The target was an AraC family transcriptional regulator from Cyanobacteriota, or possibly one domain of it: MRKIVRSLPIHNSSPLSTLTQQWEGITVEYSCMKAIGEFDFAMPRNTISVAFAPHDRVTWSVDGTASQTTALPPGSVFLYCEHDFVWHYREQVSEYINITLDQQLLNQVAVENSLSTPVEIEYRVIFPDNTILYIAQLLKAEIINKGLAGKVYTESLRNLLMIHLLRNYSFVLVKPQLGNKLLDTFKLNQVKNFIEENLAEDITIADMAAVVHISQFYFARAFKTATGESPYRYLTQRRIERAKIMLSVTRLAIAEVAYRVGFYNQSHFTAQFRKLTKVTPKQYRDGL

The starting minibinder: GNQILISILKNKLKAASKLIKALENAEKLGLTEEQRESYKESKKILYKVFVNIFTDEVKRQARQ

Computed backbone of the complex, before any changes:
């Protein structure tokens, strides 16, 4: 199942662009944009991101965990692996590239280089790697130049990136049959109960996986297979449903409702509430 | 030993030569000045990639 991939929006008066190119086994998205408010996204498997522009301070979270605030040095690398990511604060110009690599080809390259399959690329964010940075700069130049160096060039760069990732950031996972054997009805109910009992808390995918003694690497896929939603999306839906009840039966301020159902701030809560219900929390309460 | 390392490095040099040739061909296509400078810079960056790759391979073989 494919994750939804979104380009960051263009939302100011300065010239900004998003360039997207799909070459064989590699999809490249290059974007420049002004500072934005809160933005959530999920990347496809095997997506590498390089942030070319520095940020003195960014606030972010992954998979519904507590937010973190760090610097974002120029050239910072992100290895996404089916995780839900949220920028909570980013007020400087962003320039970045997203590179999505085909899984079947990644496995083929692993075999050709005497590596076991199937391979998984590890999750890791905000770290330096000059080889990834340089390959990303080459792909940025090529998407800007509309692929003029040709198919051999882009496929060779893709292969270099794949080999580098396989040798430095991969592991071989012995996968059980996906879904049903890992999350039977009993285990699924245990996870759902844990989520309901801890909605307001900073619970993580690792916390959920631990309830049922499943590696977190398998858990998100198994959960989505069993429920149709990622663990983070499921948690968010449950928080919004509880918020609906609180809006209808209490007079708590909207900010207080957001806090009590586990959101970090009212702005994020309102965005998610509107996304799921098509109205703001205030509109929802007023329309009762 | 050294024979295994030499073989690995020869394959990487073949890959590097292929990439350099593609960039040189692109420069000859009657490009804008900006495109020509972009591909000249790309050649410099590509050398940095292969320096890193060769250095990493030497370190890996020394650990084996």
């Amino acid at each position: 199942m494919r994750k939804i991939v979104r380009s960051l929006p263009i939302h100011n008066s300065s010239p900004l662009s998003t360039l997207t190119q799909q070459w064989e086994g590699i999809t490249v998205e290059y974007s420049c944009m002004k500072a934005i408010g809160e933005f959530d996204f999920a990347m496809p498997r095997n997506t590498i991101s390089v942030a070319f522009a520095p940020h003195d301070r960014v606030t972010w979270s992954v998979d519904g965990t507590a937010s973190q605030t760090t610097a974002l040095p120029p050239g910072s690398v992100f290895l996404y692996c089916e995780h839900d990511f949220v920028w909570h604060y980013r007020e400087q110009v962003s320039e970045y590239i997203n590179i999505t690599l085909d899984q079947q080809l990644l496995n083929q390259v692993a075999v050709e280089n005497s590596l076991s399959t199937p391979v998984e690329i590890e999750y890791r964010v905000i770290f330096p790697d000059n080889t990834i940075l340089y390959i990303a700069q080459l792909l940025k130049a090529e998407i800007i130049n509309k692929g003029l160096a040709g198919k051999v060039y882009t496929e060779s760069l893709r292969n270099l990136l794949m080999i580098h990732l396989l040798r430095n950031y991969s592991f071989v996972l012995v996968k059980p049959q996906l879904g049903n054997k890992l999350l039977d009805t009993f285990k699924l109910n245990q996870v759902k109960n844990f989520i309901e009992e801890n909605l307001a808390e900073d619970i993580t995918i690792a916390d959920m996986a631990a309830v049922v003694h499943i590696s977190q690497f398998y858990f998100a896929r198994a959960f989505k297979t069993a429920t149709g939603e990622s663990p983070y999306r499921y948690l968010t839906q449950r928080r919004i449903e509880r918020a609906k009840i609180m809006l209808s039966v209490t007079r708590l301020a909207i900010a207080e409702v957001a806090y009590r159902v586990g959101f970090y701030n009212q702005s994020h809560f309102t965005a998610q509430f509107r996304k799921l219900t098509k109205v703001t929390p205030k509109q929802y309460r007023d329309g009762l | 030993g050294n024979q295994i390392l030499i073989s690995i490095l020869k394959n990487k040099l073949k890959a590097a030569s292929k990439l350099i040739k593609a960039l040189e061909n692109a420069e000859k296509l009657g490009l804008t000045e900006e495109q020509r400078e972009s591909y000249k810079e790309s050649k410099k960056i590509l050398y940095k990639v292969f320096v890193n790759i060769f250095t990493d391979e030497v370190k890996r073989q020394a650990r084996q």

All structures and binding effects described here were computed rather than measured.

The first mutant changed leucine 19 to tryptophan and lysine 48 to tryptophan. The leucine had rested against the target's Tyr153, Ser156, Leu157 and Leu160, and the lysine against Tyr134. With these replacements, the target was predicted to find the binder a far looser partner. The binder's Trp48 still met Tyr134, but Trp19 kept only Tyr153, and other first-helix contacts vanished, suggesting that the big ring fitted poorly at 19.

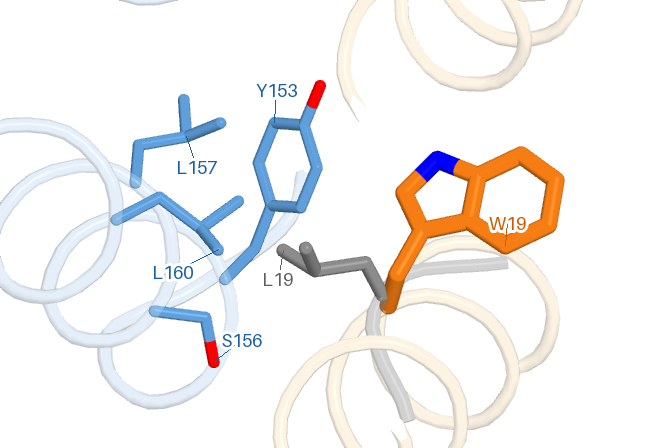
Leucine 19 to tryptophan, with the old side chain gray, the new one orange, and the target's Tyr153, Ser156, Leu157 and Leu160 blue. Dashes in these pictures mark polar contacts in a single prediction; some don't hold up in repeat predictions, and the text doesn't count them.

Next came serine 38 to phenylalanine and isoleucine 45 to methionine. The serine had hydrogen-bonded to the target's Asn145, while the isoleucine touched Tyr134 and Leu138. Predicted binding went down sharply. Methionine kept its neighbors and added the target's Gln137, but phenylalanine could not make the hydrogen bond, and the binder's Tyr39 stopped packing against Glu142 and Asn145. That local disruption seemed the likelier cause.

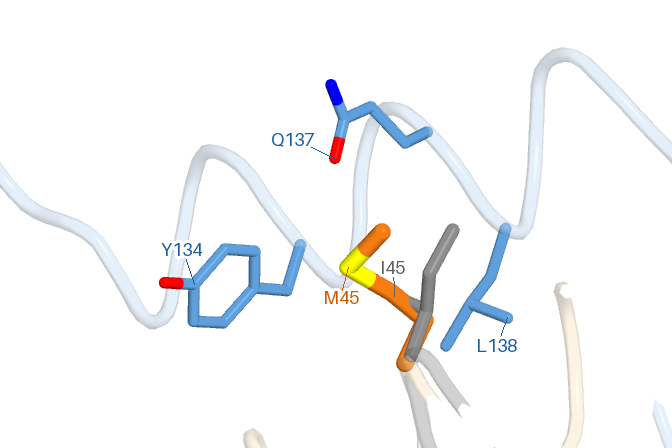
Isoleucine 45 to methionine beside the target's Tyr134, Gln137 and Leu138.

Lysine 12 to histidine was paired with phenylalanine 50 to valine. The lysine had sat near the target's Arg167, another positive charge, and the phenylalanine against Leu160. Binding was expected to be comparable. Histidine reached the target's Leu160 and Ile163 while valine made no lasting contact, so gain and loss may have canceled.

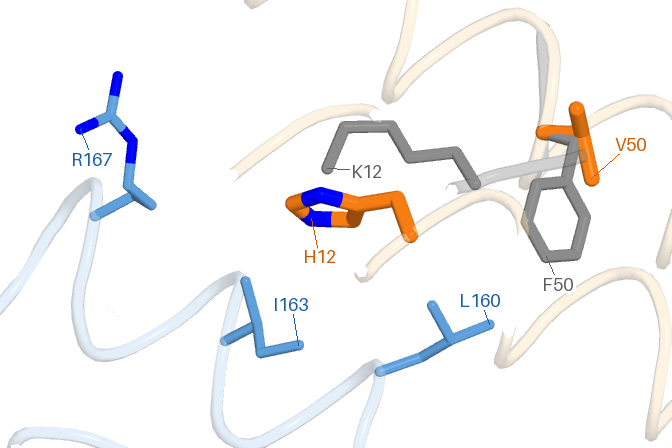
Lysine 12 to histidine and phenylalanine 50 to valine, with the target's Leu160, Ile163 and Arg167.

Leucine 19 to threonine and alanine 22 to glycine altered two residues touching the target's Tyr153. Modelled binding stayed about where it was. Glycine only grazed the target. Threonine gave up the target's Leu157 and Leu160 but kept Tyr153 and hydrogen-bonded to Ser156, perhaps compensating for the lost nonpolar contact.

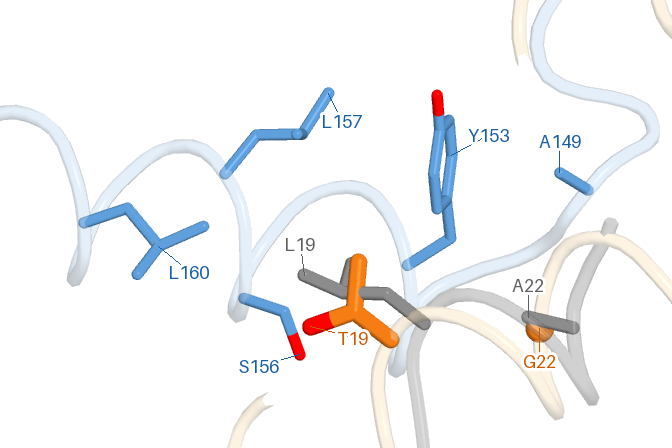
Leucine 19 to threonine and alanine 22 to glycine near the target's Ala149, Tyr153 and Ser156.

Another mutant combined alanine 26 to glutamate with valine 49 to serine. The alanine had touched the target's Ala149, and the valine Tyr134 and Ile135. The prediction was an essentially unchanged partner. Glutamate found no stable contact and serine kept only Tyr134, but the binder's N-terminal end picked up the target's Asn113 and Ser114, possibly offsetting the losses.

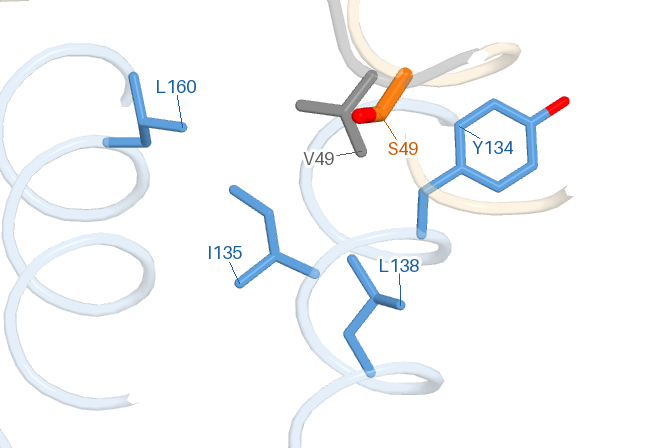
Valine 49 to serine beside the target's Tyr134 and Ile135.

Lysine 12 to proline and glutamate 57 to tyrosine replaced two neighbors of the target's Arg167, the first a like charge and the second its salt-bridge partner. Computed binding stayed roughly put. Neither new residue held a contact, although the binder's Ile53 met the target's Leu160. The salt bridge may have been dispensable, or balanced by the repulsion removed with it.

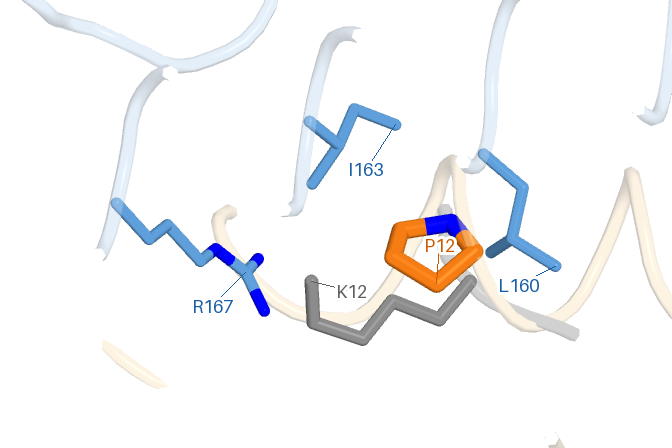
Lysine 12 to proline near the target's Leu160, Ile163 and Arg167, with the old binder overlaid on the new pose.

Lysine 14 to glutamine came with alanine 22 to isoleucine. The lysine had no regular partner, while the alanine touched the target's Tyr153. Binding was predicted to be better, and this mutant replaced the starting design as the current lead. Isoleucine spread across the target's Ala149, Val152 and Tyr153, and glutamine remained unengaged. Broader hydrophobic packing was a plausible reason, though neither replacement was tested alone.

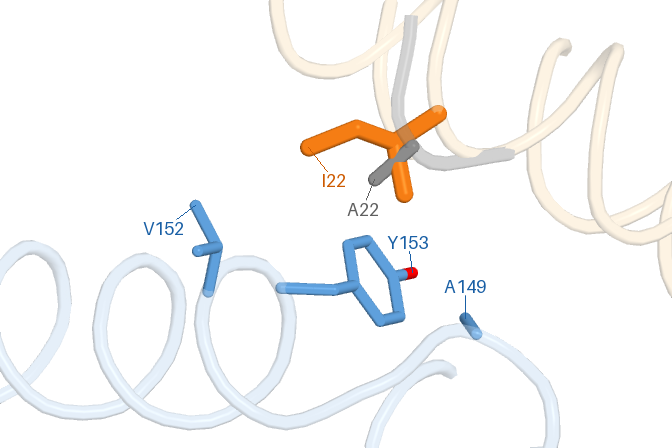
Alanine 22 to isoleucine with the target's Ala149, Val152 and Tyr153.

On that background came leucine 19 to alanine and glutamate 57 to glutamine. Here the leucine had touched the target's Tyr153 and Ser156, and the glutamate had paired with Arg167. Predicted binding got worse. Alanine retained only Tyr153, and the salt bridge disappeared. Since losing that bridge had been tolerated before, suspicion leaned toward the shortened side chain at 19.

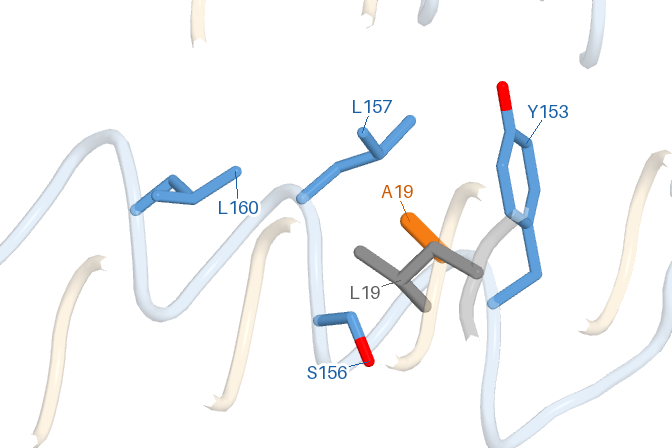
Leucine 19 to alanine beside the target's Tyr153 and Ser156.

The next mutant carried tyrosine 39 to tryptophan and valine 49 to tyrosine. The original tyrosine had nestled among the target's Glu142, Asn145, Leu148 and Ala149, hydrogen-bonding to Glu142 and the Ala149 backbone. The valine had touched Tyr134 and Ile135. The target was expected to find this a much looser partner. The binder's Tyr49 added the target's Thr131 and Leu160, but Trp39 lost both hydrogen bonds, suggesting that a larger ring was no substitute for tyrosine's hydroxyl.

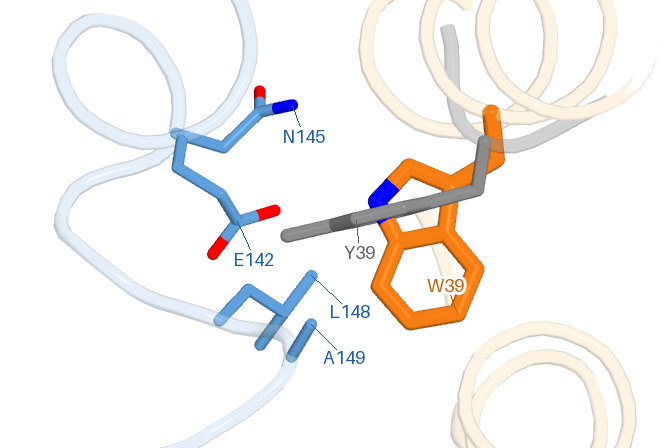
Tyrosine 39 to tryptophan among the target's Glu142, Asn145, Leu148 and Ala149.

Tyrosine 39 to glutamate and glutamate 57 to lysine changed the partners of the target's Glu142 and Arg167, respectively. Modelled binding went down steeply. The new glutamate made no lasting contact, and the lysine sat near Arg167. Each replacement had swapped an attraction for a charge matching its former partner's, so both could have contributed.

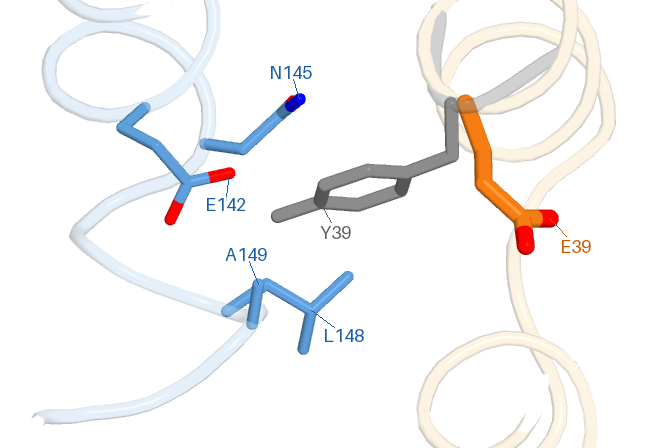
Tyrosine 39 to glutamate with the target's Glu142, Asn145, Leu148 and Ala149.

Asparagine 11 to serine was tried with lysine 12 to tyrosine. The asparagine had lacked a consistent contact, and the lysine lay near the target's Arg167. Binding was expected to be better, making this the current lead. The binder shifted: serine settled against the target's Ser156 and Leu160, while tyrosine just brushed Leu160. The binder's Ile4 gained the target's Asn113, Ile163 and Arg167, although its Ile22 left Val152 and Tyr153. The new seating, with less charge repulsion, may have explained the improvement.

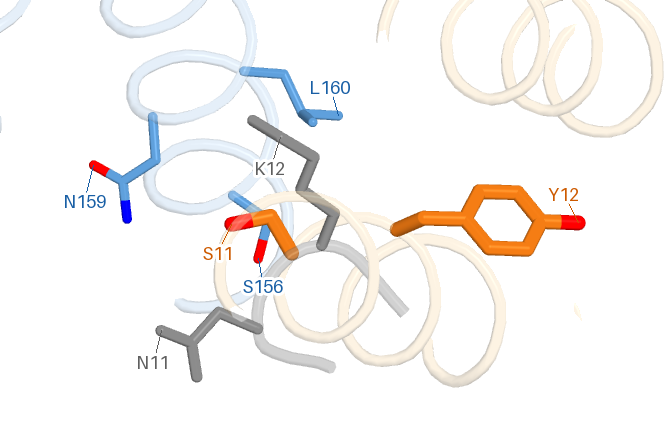
Asparagine 11 to serine and lysine 12 to tyrosine near the target's Ser156, Asn159 and Leu160, with the old binder overlaid on the new pose.

From there, glutamine 14 to lysine was combined with lysine 18 to serine. Both old residues had touched the target's Val152, and the lysine also Tyr153. Computed binding remained about where it was. The restored lysine kept Val152 and serine kept Tyr153, suggesting that neither position demanded one particular side chain.

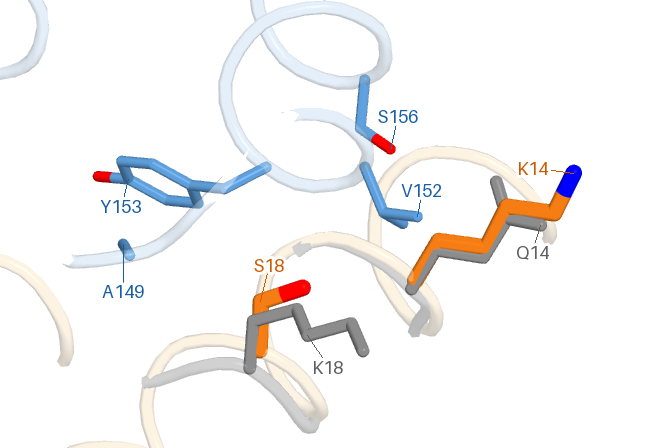
Glutamine 14 to lysine and lysine 18 to serine beside the target's Val152 and Tyr153.

Glycine 1 to aspartate and lysine 18 to methionine changed the binder's unengaged tip and that same neighbor of the target's Val152 and Tyr153. The target was predicted to find it much the same partner. Aspartate stayed free, and methionine preserved both contacts, probably doing the job of lysine's hydrocarbon stem.

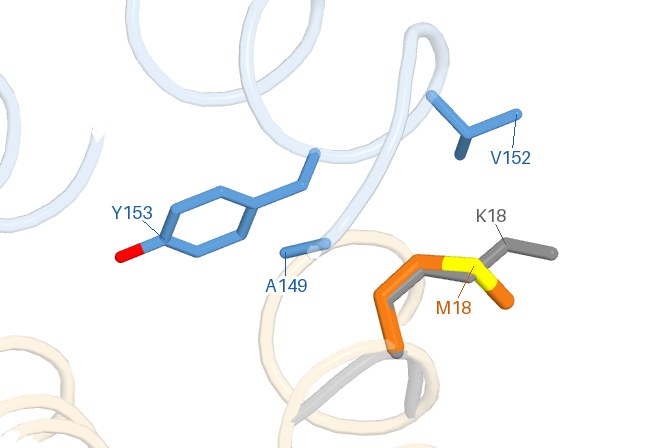
Lysine 18 to methionine with the target's Ala149, Val152 and Tyr153.

Isoleucine 4 to tryptophan accompanied leucine 46 to isoleucine. The first position had touched the target's Asn113, Ile163 and Arg167, and the second Leu138. Predicted binding went down. The Leu138 contact survived, but the pose moved, with tryptophan against the target's Val109, Glu112, Asn159 and Ile163. The binder's Ser7 lost its hydrogen bond to Asn113, so accommodating the ring may have cost more than it gained.

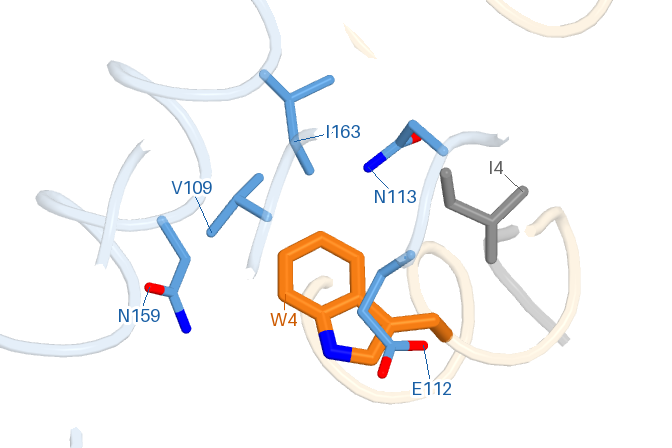
Isoleucine 4 to tryptophan near the target's Val109, Glu112, Asn113, Asn159 and Ile163, with the old binder overlaid on the new pose.

Leucine 19 to alanine was then joined by isoleucine 22 to alanine. In the current lead, the leucine touched the target's Tyr153, and the isoleucine Leu148 and Ala149. Binding was expected to be poorer. Both alanines met Tyr153, but the binder's distant Ile4 lost its contacts. The larger side chains had perhaps helped position the whole helix.

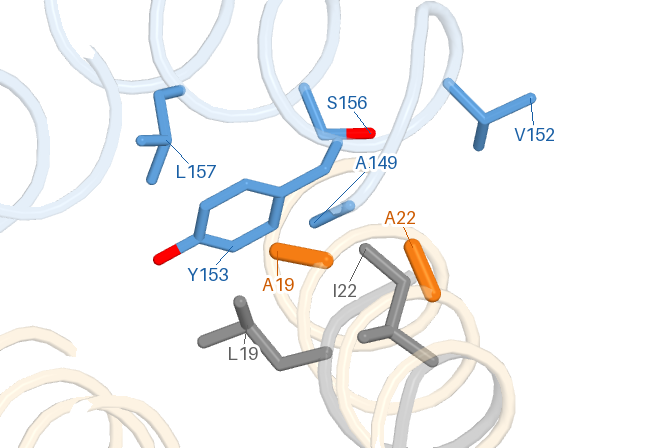
Leucine 19 to alanine and isoleucine 22 to alanine near the target's Ala149 and Tyr153, with the old binder overlaid on the new pose.

Serine 7 to isoleucine came with glutamine 61 to arginine. The serine had hydrogen-bonded to the target's Asn113, and the glutamine had no regular partner. Modelled binding held about level. Arginine remained unengaged, while isoleucine met the target's Ile163. The backbone of the binder's Ile4 now bonded to Asn113, plausibly covering for the serine.

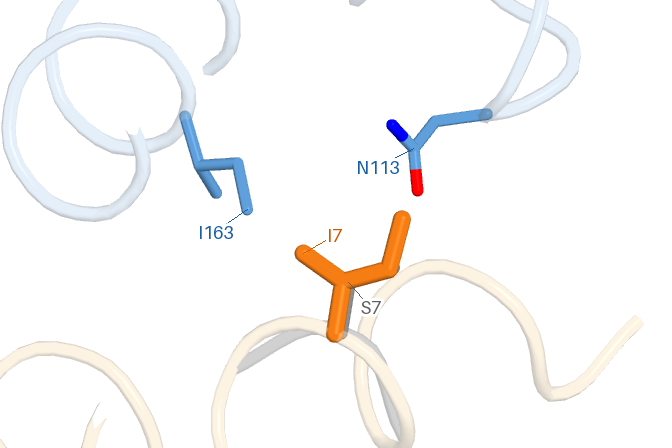
Serine 7 to isoleucine beside the target's Asn113 and Ile163.

Isoleucine 4 to tyrosine was paired with tyrosine 39 to serine. The isoleucine had lain against the target's Asn113, Ile163 and Arg167, while the tyrosine bonded to Glu142 and touched Asn145. The prediction was a far looser partner. Neither new residue kept a stable contact, and the binder shifted, probably because it had lost its hold at two separate sites.

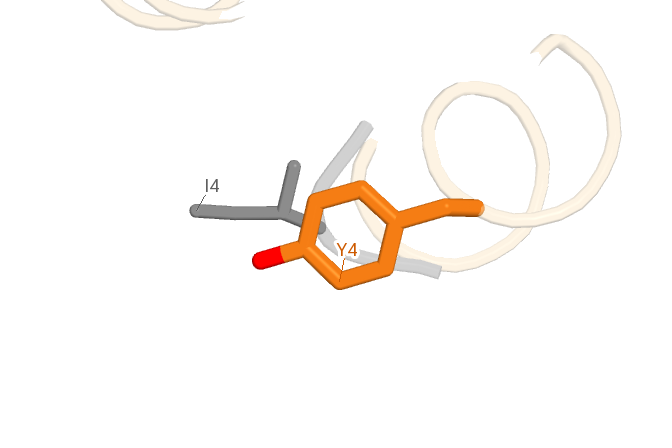
Isoleucine 4 to tyrosine, with the old binder overlaid on the new pose and no target residue near enough to draw.

The best design overall carried asparagine 11 to serine, lysine 12 to tyrosine, lysine 14 to glutamine and alanine 22 to isoleucine. It had a confidently modelled interface and far better predicted binding than the start.

Its sequence: GNQILISILKSYLQAASKLIKILENAEKLGLTEEQRESYKESKKILYKVFVNIFTDEVKRQARQ

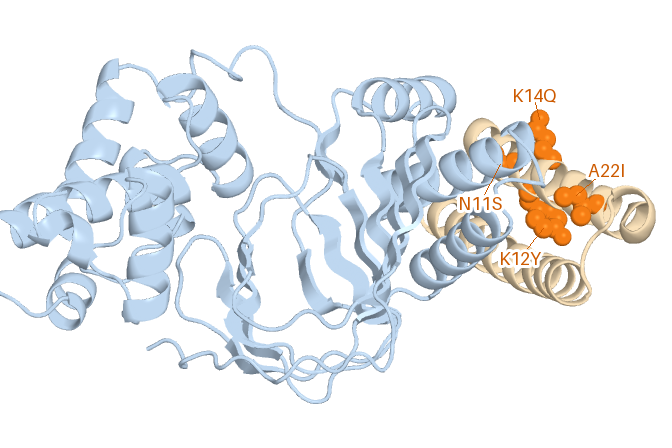
The final complex, with the target pale blue, the binder pale orange and the side chains that differ from the start as orange spheres.

The predictions favored two binder helices covering a largely hydrophobic surface, supported by hydrogen bonds. Because replacements came in pairs, individual preferences remained inferences. The clearest was tyrosine at binder position 39, bonded to the target's Glu142: every mutant lacking it fared far worse. Beside it, a small polar serine at 38 suited the target's Asn145, while aliphatic residues at 45, 46 and 49 covered the target's Tyr134, Ile135 and Leu138.

On the first helix, the predictions favored isoleucine at 4 and 22, a medium-sized residue at 19 against the target's Tyr153, and serine 11 together with tyrosine 12. Binder positions 7, 14 and 18 looked more forgiving, and the salt bridge from 57 did not appear essential. The models argued against replacing the binder's Tyr39, shrinking 19 to alanine, or placing bulky aromatics at 4, 19 or 38.